Q: What surface does this nanobody cover on its target, an ATPase from Marivirga lumbricoides?

Target: MVAIEQINYIKSPSSKIYKTLTTQEGLSNIWTPKLKVKPEIGFVNEFDFDEGYLTKMKVQELRGNKWVLWECIDSDPEWVETKVSFELSENENVTTIVLKHFDWKEMTGFYRWCNYNWAMFLWRLKKYCEK

Starting binder: QVQLQESGGGLVQPGGSLRLSCAASGFTNSIGEMRWYRQAPGEEREFVAFIKLYDGTINYADSVKGRFTISRDNGKNTLYLQMNSLKPEDTAVYFCVARFLFDLNSWGQGTQVTVSS

Structure prediction before any mutation:
């Protein structure tokens, strides 16, 4: 089992970052506008990326302004049963975010491509939240 | 953001060949897959071929298998579709699509292919 791990430093309160990562309004601005999202444990978030590519992420854990955990229950076969976590730690005017996408079976070409694109996801999150 | 521009369409006789190009510009490093679709008048868009950029997987629709070849230029952000043994039923507007899996798809404007005597 392997993990993608990313870190970013965002000049924004953890509350804004958490809201962005847990709501339809937030995620529609940084990932896809075609989605169904609720900040409820057990809810299955749905992200539509056109042409029949649908990603379903079950909300496993939420701790306000600190922690989000999703489990992938439907997507590309390599994503199924993997988990995505966001850990937030605010110090003064900067929030540190650690993203992990873990329980990958192996480091494939798709894994490496996703590693790059998770960094770009965090960049979009940073740009959105620092406005 | 990625912009896609198709070219290489035109009028060709049955049995002839055409090579379509799709030039990608902008932030292309996030593209996961490139696809060709086609649409004849009054019909829904039909899948033609794809290539997954992250592992090289290629697939074709049964109707074009053996006649069409999808490829890309390693040094350029250009996708190709080599179309051989063209038939009148291949007449359509051909669209290039970039899929990101982390963002919405980008679509080209299309290029017309007409196969007629």
């Amino acid at each position: 089992m392997v993990a993608i791990e990313q870190i970013n430093y965002i000049k924004s309160p953890s509350s804004k970052i958490y809201k962005t990562l847990t709501t339809q309004e937030g995620l529609s601005n940084i990932w896809t506008p075609k989605l169904k999202v609720k900040p409820e444990i057990g809810f299955v978030n749905e992200f539509d990326f056109d042409e029949g590519y649908l990603t379903k992420m079950k909300v496993q854990e939420l701790r306000g302004n600190k922690w989000v955990l999703w489990e992938c229950i439907d997507s590309d076969p390599e994503w199924v049963e993997t988990k995505v976590s966001f850990e937030l730690s605010e110090n003064e005017n900067v929030t540190t975010i650690v993203l992990k996408h873990f329980d990958w079976k192996e480091m494939t070409g798709f894994y490496r491509w996703c590693n790059y694109n998770w960094a770009m996801f965090l960049w979009r999150l940073k740009k959105y939240c620092e406005k | 953001q990625v912009q896609l521009q198709e070219s290489g369409g035109g009028l060709v006789q049955p049995g002839g060949s055409l090579r379509l190009s799709c030039a990608a510009s902008g932030f292309t490093n996030s593209i996961g897959e490139m696809r060709w679709y086609r649409q004849a008048p009054g019909e829904e868009r039909e899948f033609v071929a794809f290539i997954k950029l992250y592992d090289g997987t290629i697939n074709y629709a049964d109707s074009v298998k053996g006649r069409f070849t999808i490829s890309r230029d390693n040094g350029k952000n250009t996708l190709y579709l080599q179309m051989n043994s063209l038939k009148p039923e291949d007449t359509a507007v051909y669209f290039c699509v970039a899929r990101f899996l982390f963002d919405l798809n980008s679509w080209g404007q299309g290029t017309q292919v007409t196969v007629s005597s």

A: It covers a helical, largely aromatic patch, including target W31, W79, F110, W113 and Y116, and a neighboring stretch carrying D50, E51 and Y53. Numbering is sequential along each chain, without an antibody scheme. All structures and binding changes here are computed predictions, not measurements.

Q: Before I order the L104Q mutant, does it bind better or worse than the start?

A: Far better, by prediction, and it becomes the parent sequence, the best design so far. Both side chains at this CDR3 position rest against target P33. Elsewhere, binder R35 gains a hydrogen bond to target Y53, while binder Y37 loses one to target E51. A polar amide may suit this spot better than leucine.

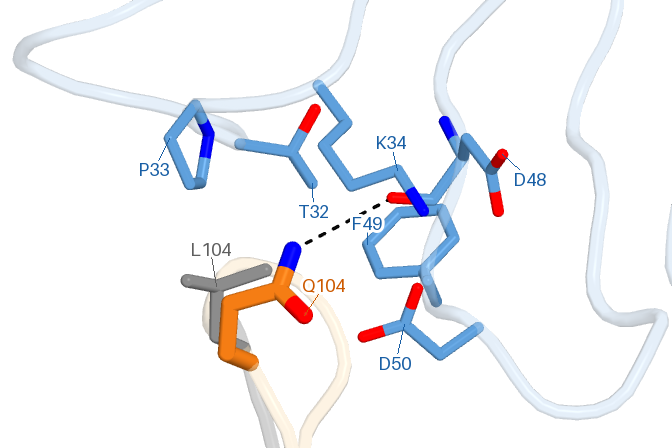
L104Q near target P33, F49 and D50, with the old side chain gray, the new one orange and target residues blue. In every panel, a dashed line is a polar contact in that particular model; only those that persist from model to model count as bonds in the text.

Q: If N105H were built, would it beat the parent sequence?

A: Probably not; they are predicted to be about even, so the parent sequence stays. In CDR3, asparagine only grazes target F49 and E51, whereas histidine contacts F49 and Y53 and hydrogen-bonds to E51. Binder R35 stops packing against target Y53, which may cancel the gain.

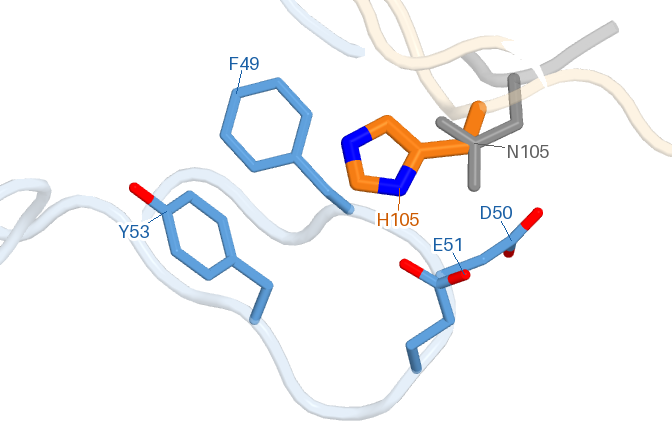
N105H near target F49, E51 and Y53.

Q: Is L101R better, worse or the same?

A: Far worse in predicted binding. This CDR3 leucine nestles against target W79, W113, C114 and N117, and with arginine the binder has no reliable placement. A charge is probably costly in such a nonpolar pocket.

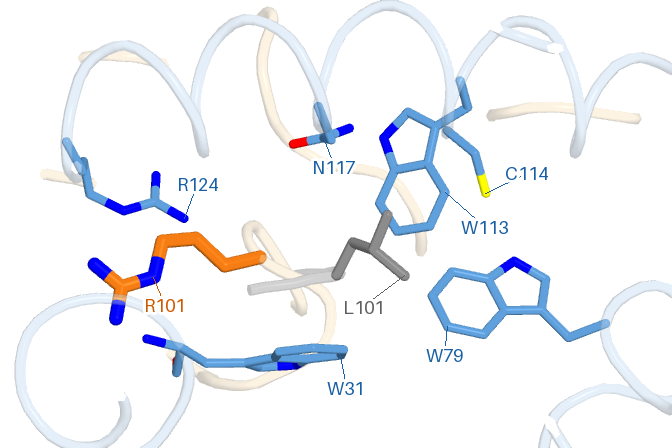
L101R laid onto the earlier pose, near target W79, W113 and N117.

Q: What does I31N+Y54F+L101V+N105Q do to affinity?

A: Predicted affinity falls sharply. In the parent sequence, binder Y54 and L101 both lean on target W113, while binder I31 and N105 hardly reach the target. The mutant's position is too uncertain to read contacts, and no single substitution can be blamed.

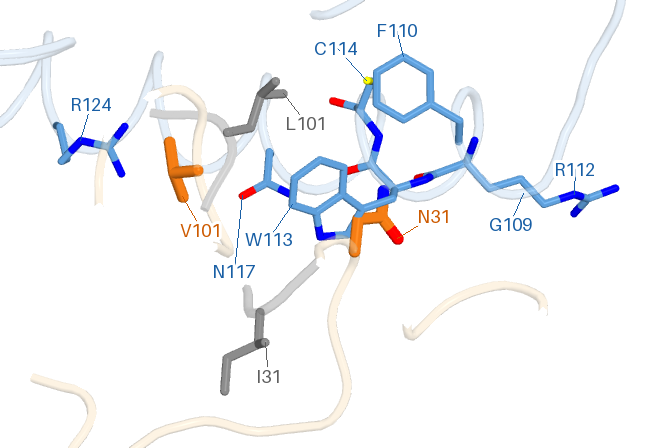
L101V and I31N laid onto the earlier pose, near target F110, W113 and N117.

Q: How does Y54F alone compare with the parent sequence?

A: It is predicted to fall far short. The CDR2 tyrosine lies against target G109, F110 and W113; phenylalanine keeps the two aromatic partners but loses G109. Only a hydroxyl is removed, and that small contact change does not fully explain the drop.

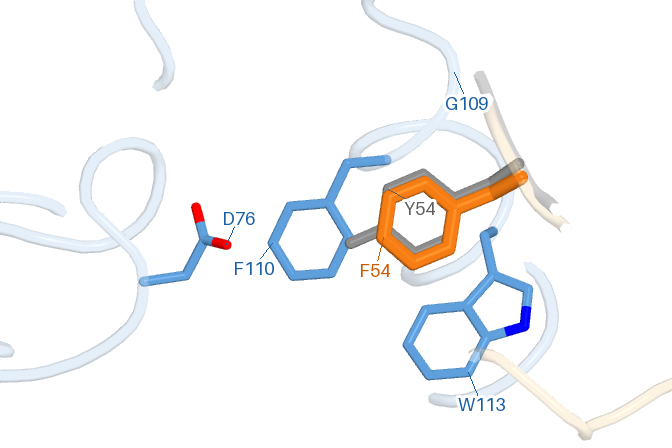
Y54F near target G109, F110 and W113.

Q: Would I get better or worse binding by ordering I31Q+K52H+L101W+D103W?

A: Much worse, the prediction says. Of these four binder residues, only L101 has substantial target contacts, and the mutant finds no dependable pose. Tryptophan may overfill that pocket, but the substitutions cannot be separated.

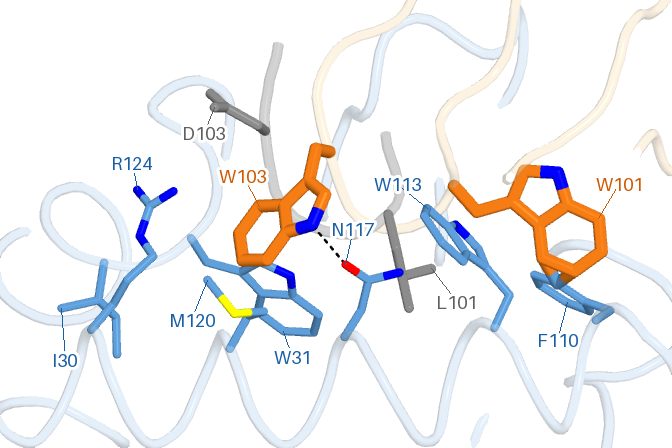
L101W and D103W near target W31, W113 and R124.

Q: Assuming F102L were made, would it outdo the parent sequence?

A: Probably not; its modelled binding is far weaker. This CDR3 phenylalanine touches target W31, N117, W118 and F121. Leucine loses W118 while picking up M120 and R124, and binder S30 loses its hydrogen bond to target N117. Binder D103 gains a salt bridge to target R124, but the broad ring seems to matter more.

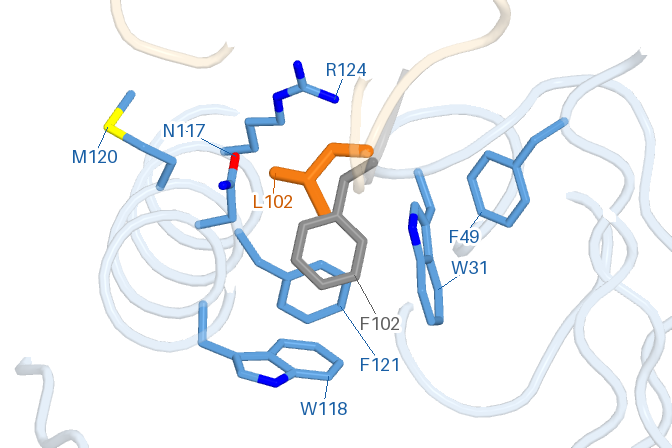
F102L near target W31, W118 and F121.

Q: Is S30T+F100E+L101F+D103W better, worse or no different?

A: Better, as predicted, and all four enter the parent sequence. Binder F101 keeps leucine's partners, adds target W31 and W118, and forms a backbone hydrogen bond to W31. Where aspartate made only glancing contact, binder W103 pairs its backbone with that of target W31 and rests on R124. Binder T30 packs against target N117 in place of serine's hydrogen bond, and binder position 100 stays peripheral. Fuller aromatic packing plausibly helps, though no substitution is isolated.

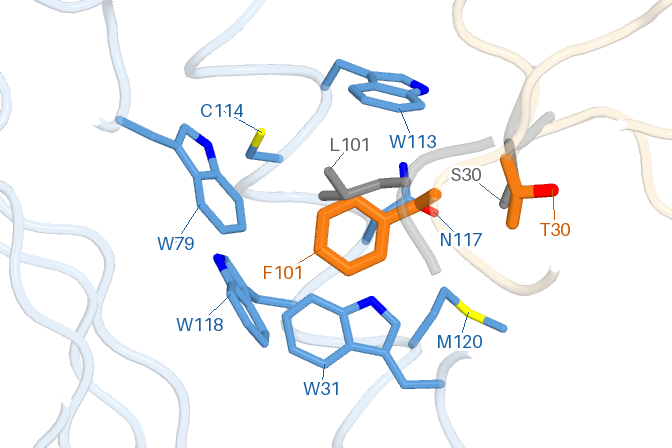
L101F and S30T near target W31, W113, N117 and W118.

Q: What is the effect of N105H on this parent sequence?

A: Computed affinity increases, and the substitution is kept. Asparagine here contacts target D50; histidine hydrogen-bonds to the backbone of target F49 and lies against E51 and Y53. Binder R99 also gains a salt bridge to target D76 and contact with W113, although binder E33 comes near the like-charged D76. The same substitution was neutral earlier, so its value apparently depends on its neighbors.

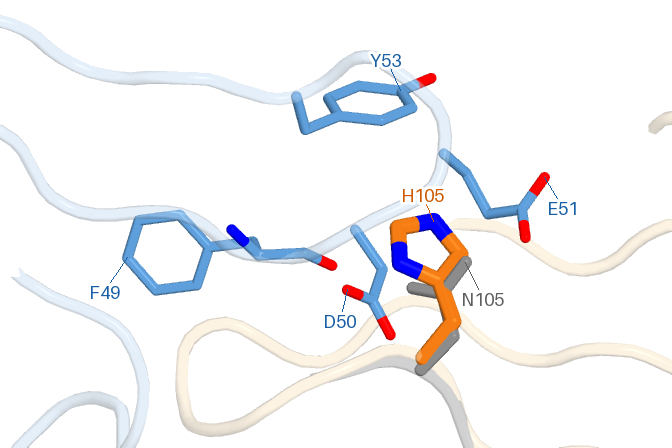
N105H beside target F49, D50, E51 and Y53.

Q: How does F102R measure up?

A: It falls far below the parent sequence in predicted affinity. Phenylalanine now touches target W31, N117, M120, F121 and R124. Arginine retains only R124, putting two positive charges together. Lost nonpolar packing and repulsion probably both contribute.

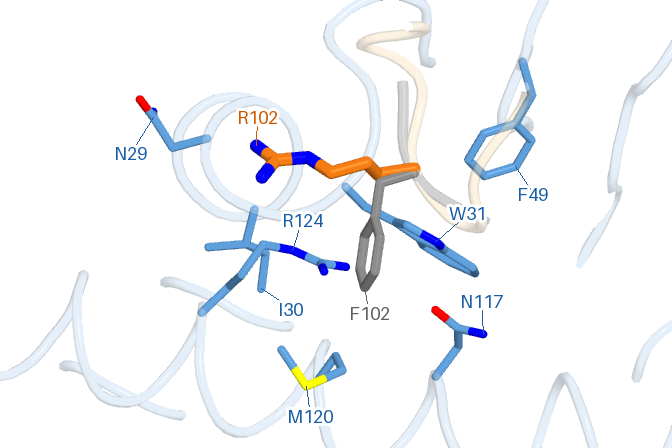
F102R near target W31, M120 and R124.

Q: I am considering ordering E33F. Does binding improve or drop?

A: It is expected to drop steeply. This CDR1 glutamate hydrogen-bonds to target Y53. Phenylalanine instead contacts target Y53, F110 and W113, but the binder shifts, separating its N29 from target Y116 and its F27 from target M120. Removing a like-charge pairing with target D76 seemingly cannot repay those losses.

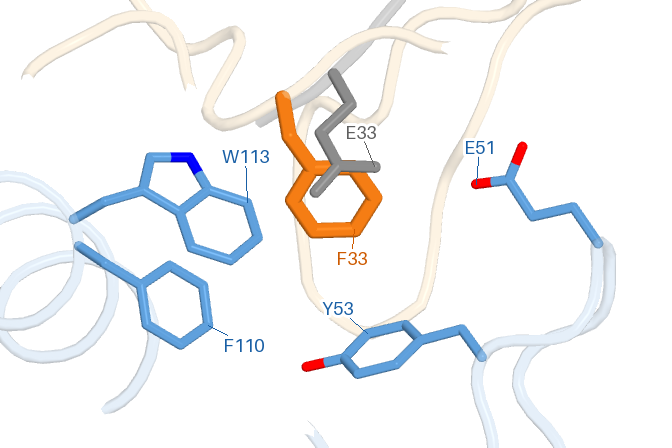
E33F near target Y53, F110 and W113.

Q: Would R35G, once built, beat the parent sequence?

A: Probably not; it is predicted to trail badly. The CDR1 arginine both hydrogen-bonds to and lies against target Y53, while glycine makes no lasting contact. The salt bridge from binder R99 to target D76 also disappears, suggesting that R35 steadies this side of the interface.

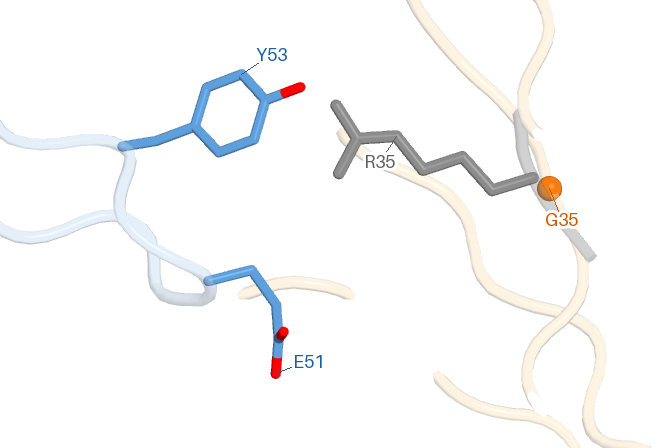
R35G near target E51 and Y53.

Q: Is N29K better, worse or the same?

A: Far worse, by prediction. This CDR1 asparagine sits against target Y116 and hydrogen-bonds to it. Lysine finds no steady partner, the pose moves, and binder I31 loses its backbone hydrogen bond to target W113. A long, charged chain appears unable to replace the short amide.

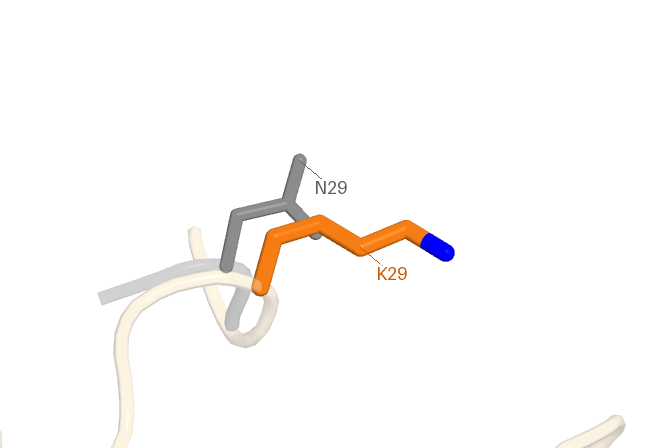
N29K with the old binder laid onto the new pose and no target residue close enough to draw.

Q: How does G32L affect affinity?

A: Modelled affinity decreases greatly. This CDR1 glycine just brushes target W113, and the leucine mutant cannot be placed with confidence. There may be no room for a side chain, or the loop may need glycine's flexibility; the contacts do not say which.

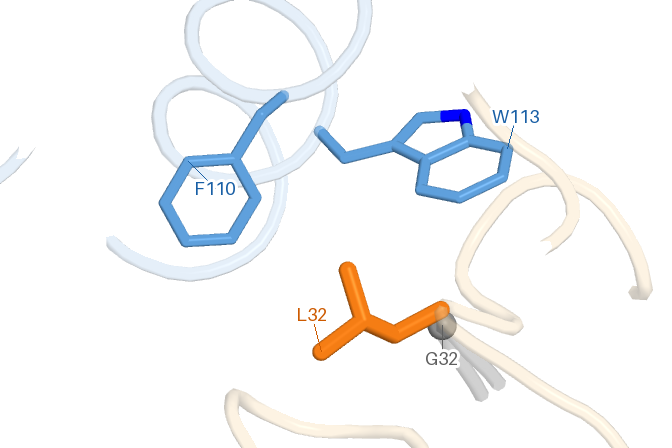
G32L near target F110 and W113.

Q: How does F27V+I31Y+R99K+W103N compare with the parent sequence?

A: It is predicted to fall far short. In the binder's CDR1, V27 loses target M120, while Y31 preserves the backbone bond to target W113. In CDR3, K99 keeps target Y53 but loses W113 and the D76 salt bridge, and N103 gives up the backbone pairing with target W31. Several supports vanish together, so their shares are unknown.

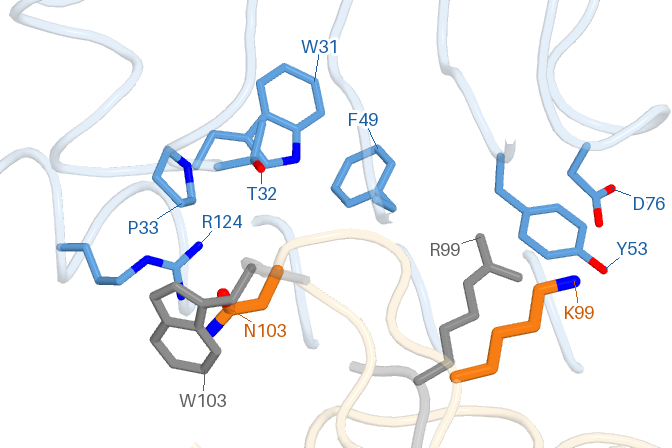
R99K and W103N near target W31, Y53, D76 and R124.

Q: If I order Q104P, should I expect better or worse binding?

A: Worse; predicted binding drops. In this parent sequence, the glutamine hydrogen-bonds to target T32 and the D48 backbone, and touches K34, F49 and D50. Proline holds none of these. Like the original leucine, it lacks a hydrogen-bonding side chain, which may explain why glutamine is preferred to both.

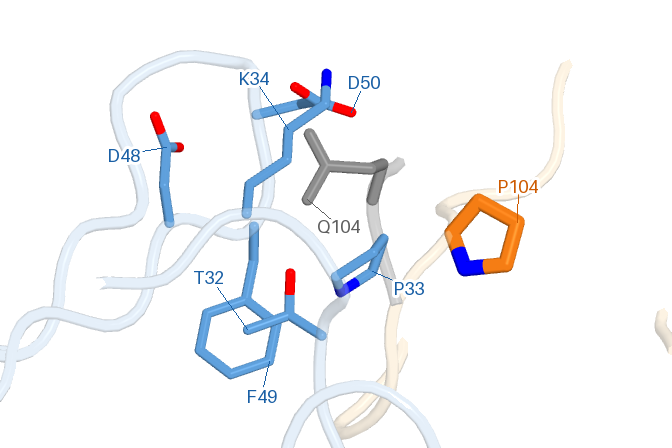
Q104P near target T32, K34, D48 and F49.

Q: Supposing N29V were built, would it surpass the parent sequence?

A: Probably not; it lags far behind in computed binding. Valine loses asparagine's hydrogen bond and packing with target Y116, and the binder shifts, its F27 leaving target M120. Since a small neutral residue fares poorly as lysine does, the amide itself likely matters.

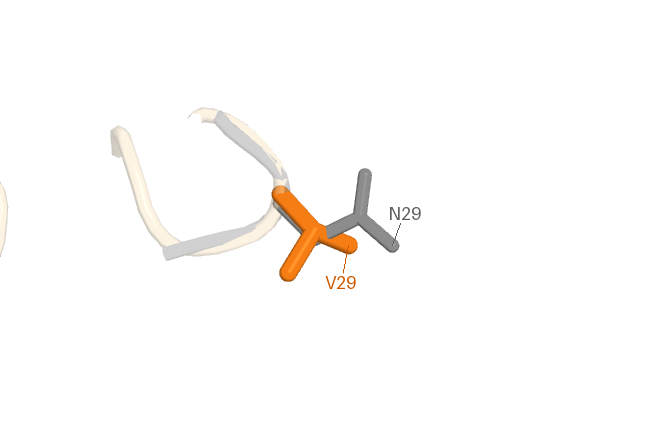
N29V with the old binder laid onto the new pose and no target residue near enough to show.

Q: Does W103K come out better, worse or the same?

A: Far worse in the prediction. Lysine still touches target R124, but brings a like charge to it and loses tryptophan's backbone pairing with target W31. Binder F101 also loses its hold on W31, suggesting that the disturbance spreads along CDR3.

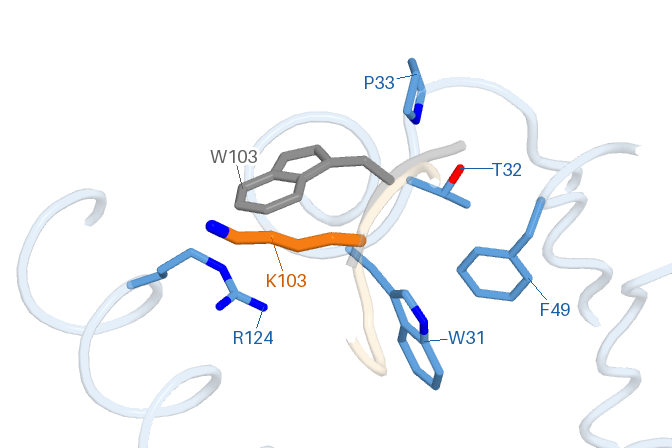
W103K near target W31 and R124.

Q: Which design is best overall?

A: The one carrying S30T+F100E+L101F+D103W+L104Q+N105H. Its interface is confidently modelled, and it is predicted to bind far better than the start.

Final binder: QVQLQESGGGLVQPGGSLRLSCAASGFTNTIGEMRWYRQAPGEEREFVAFIKLYDGTINYADSVKGRFTISRDNGKNTLYLQMNSLKPEDTAVYFCVAREFFWQHSWGQGTQVTVSS

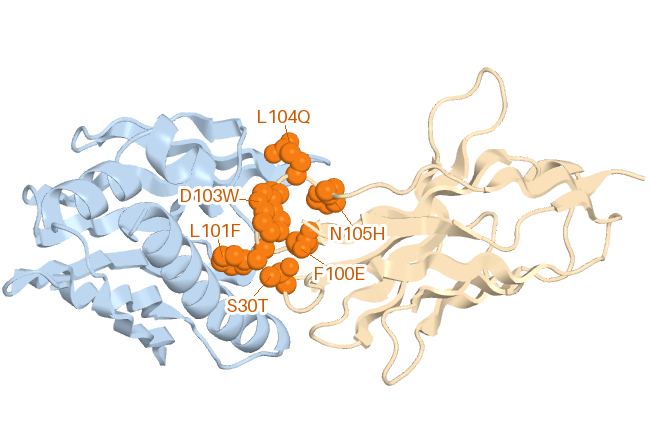
The whole final complex, with the target pale blue, the binder pale orange and side chains that differ from the start as orange spheres.

Q: What does this target want from a binder?

A: The predictions favor an aromatic CDR3 core, with binder F101, F102 and W103 covering target W31 and the helix from W113 to R124, and binder Y54 beside target F110. Around it, they favor specific polar partners: binder N29 for target Y116, binder E33 and R35 for target Y53, and binder Q104 and H105 for target T32 and the D48 to Y53 stretch. Binder R99 pairs with target D76, though its contribution is not isolated.

They disfavor positive charge at binder positions 101 to 103, leucine in place of G32 or F102, and removal of the Y54 hydroxyl. They also argue against trading the surrounding hydrogen bonds for nonpolar side chains, even when those add local contact.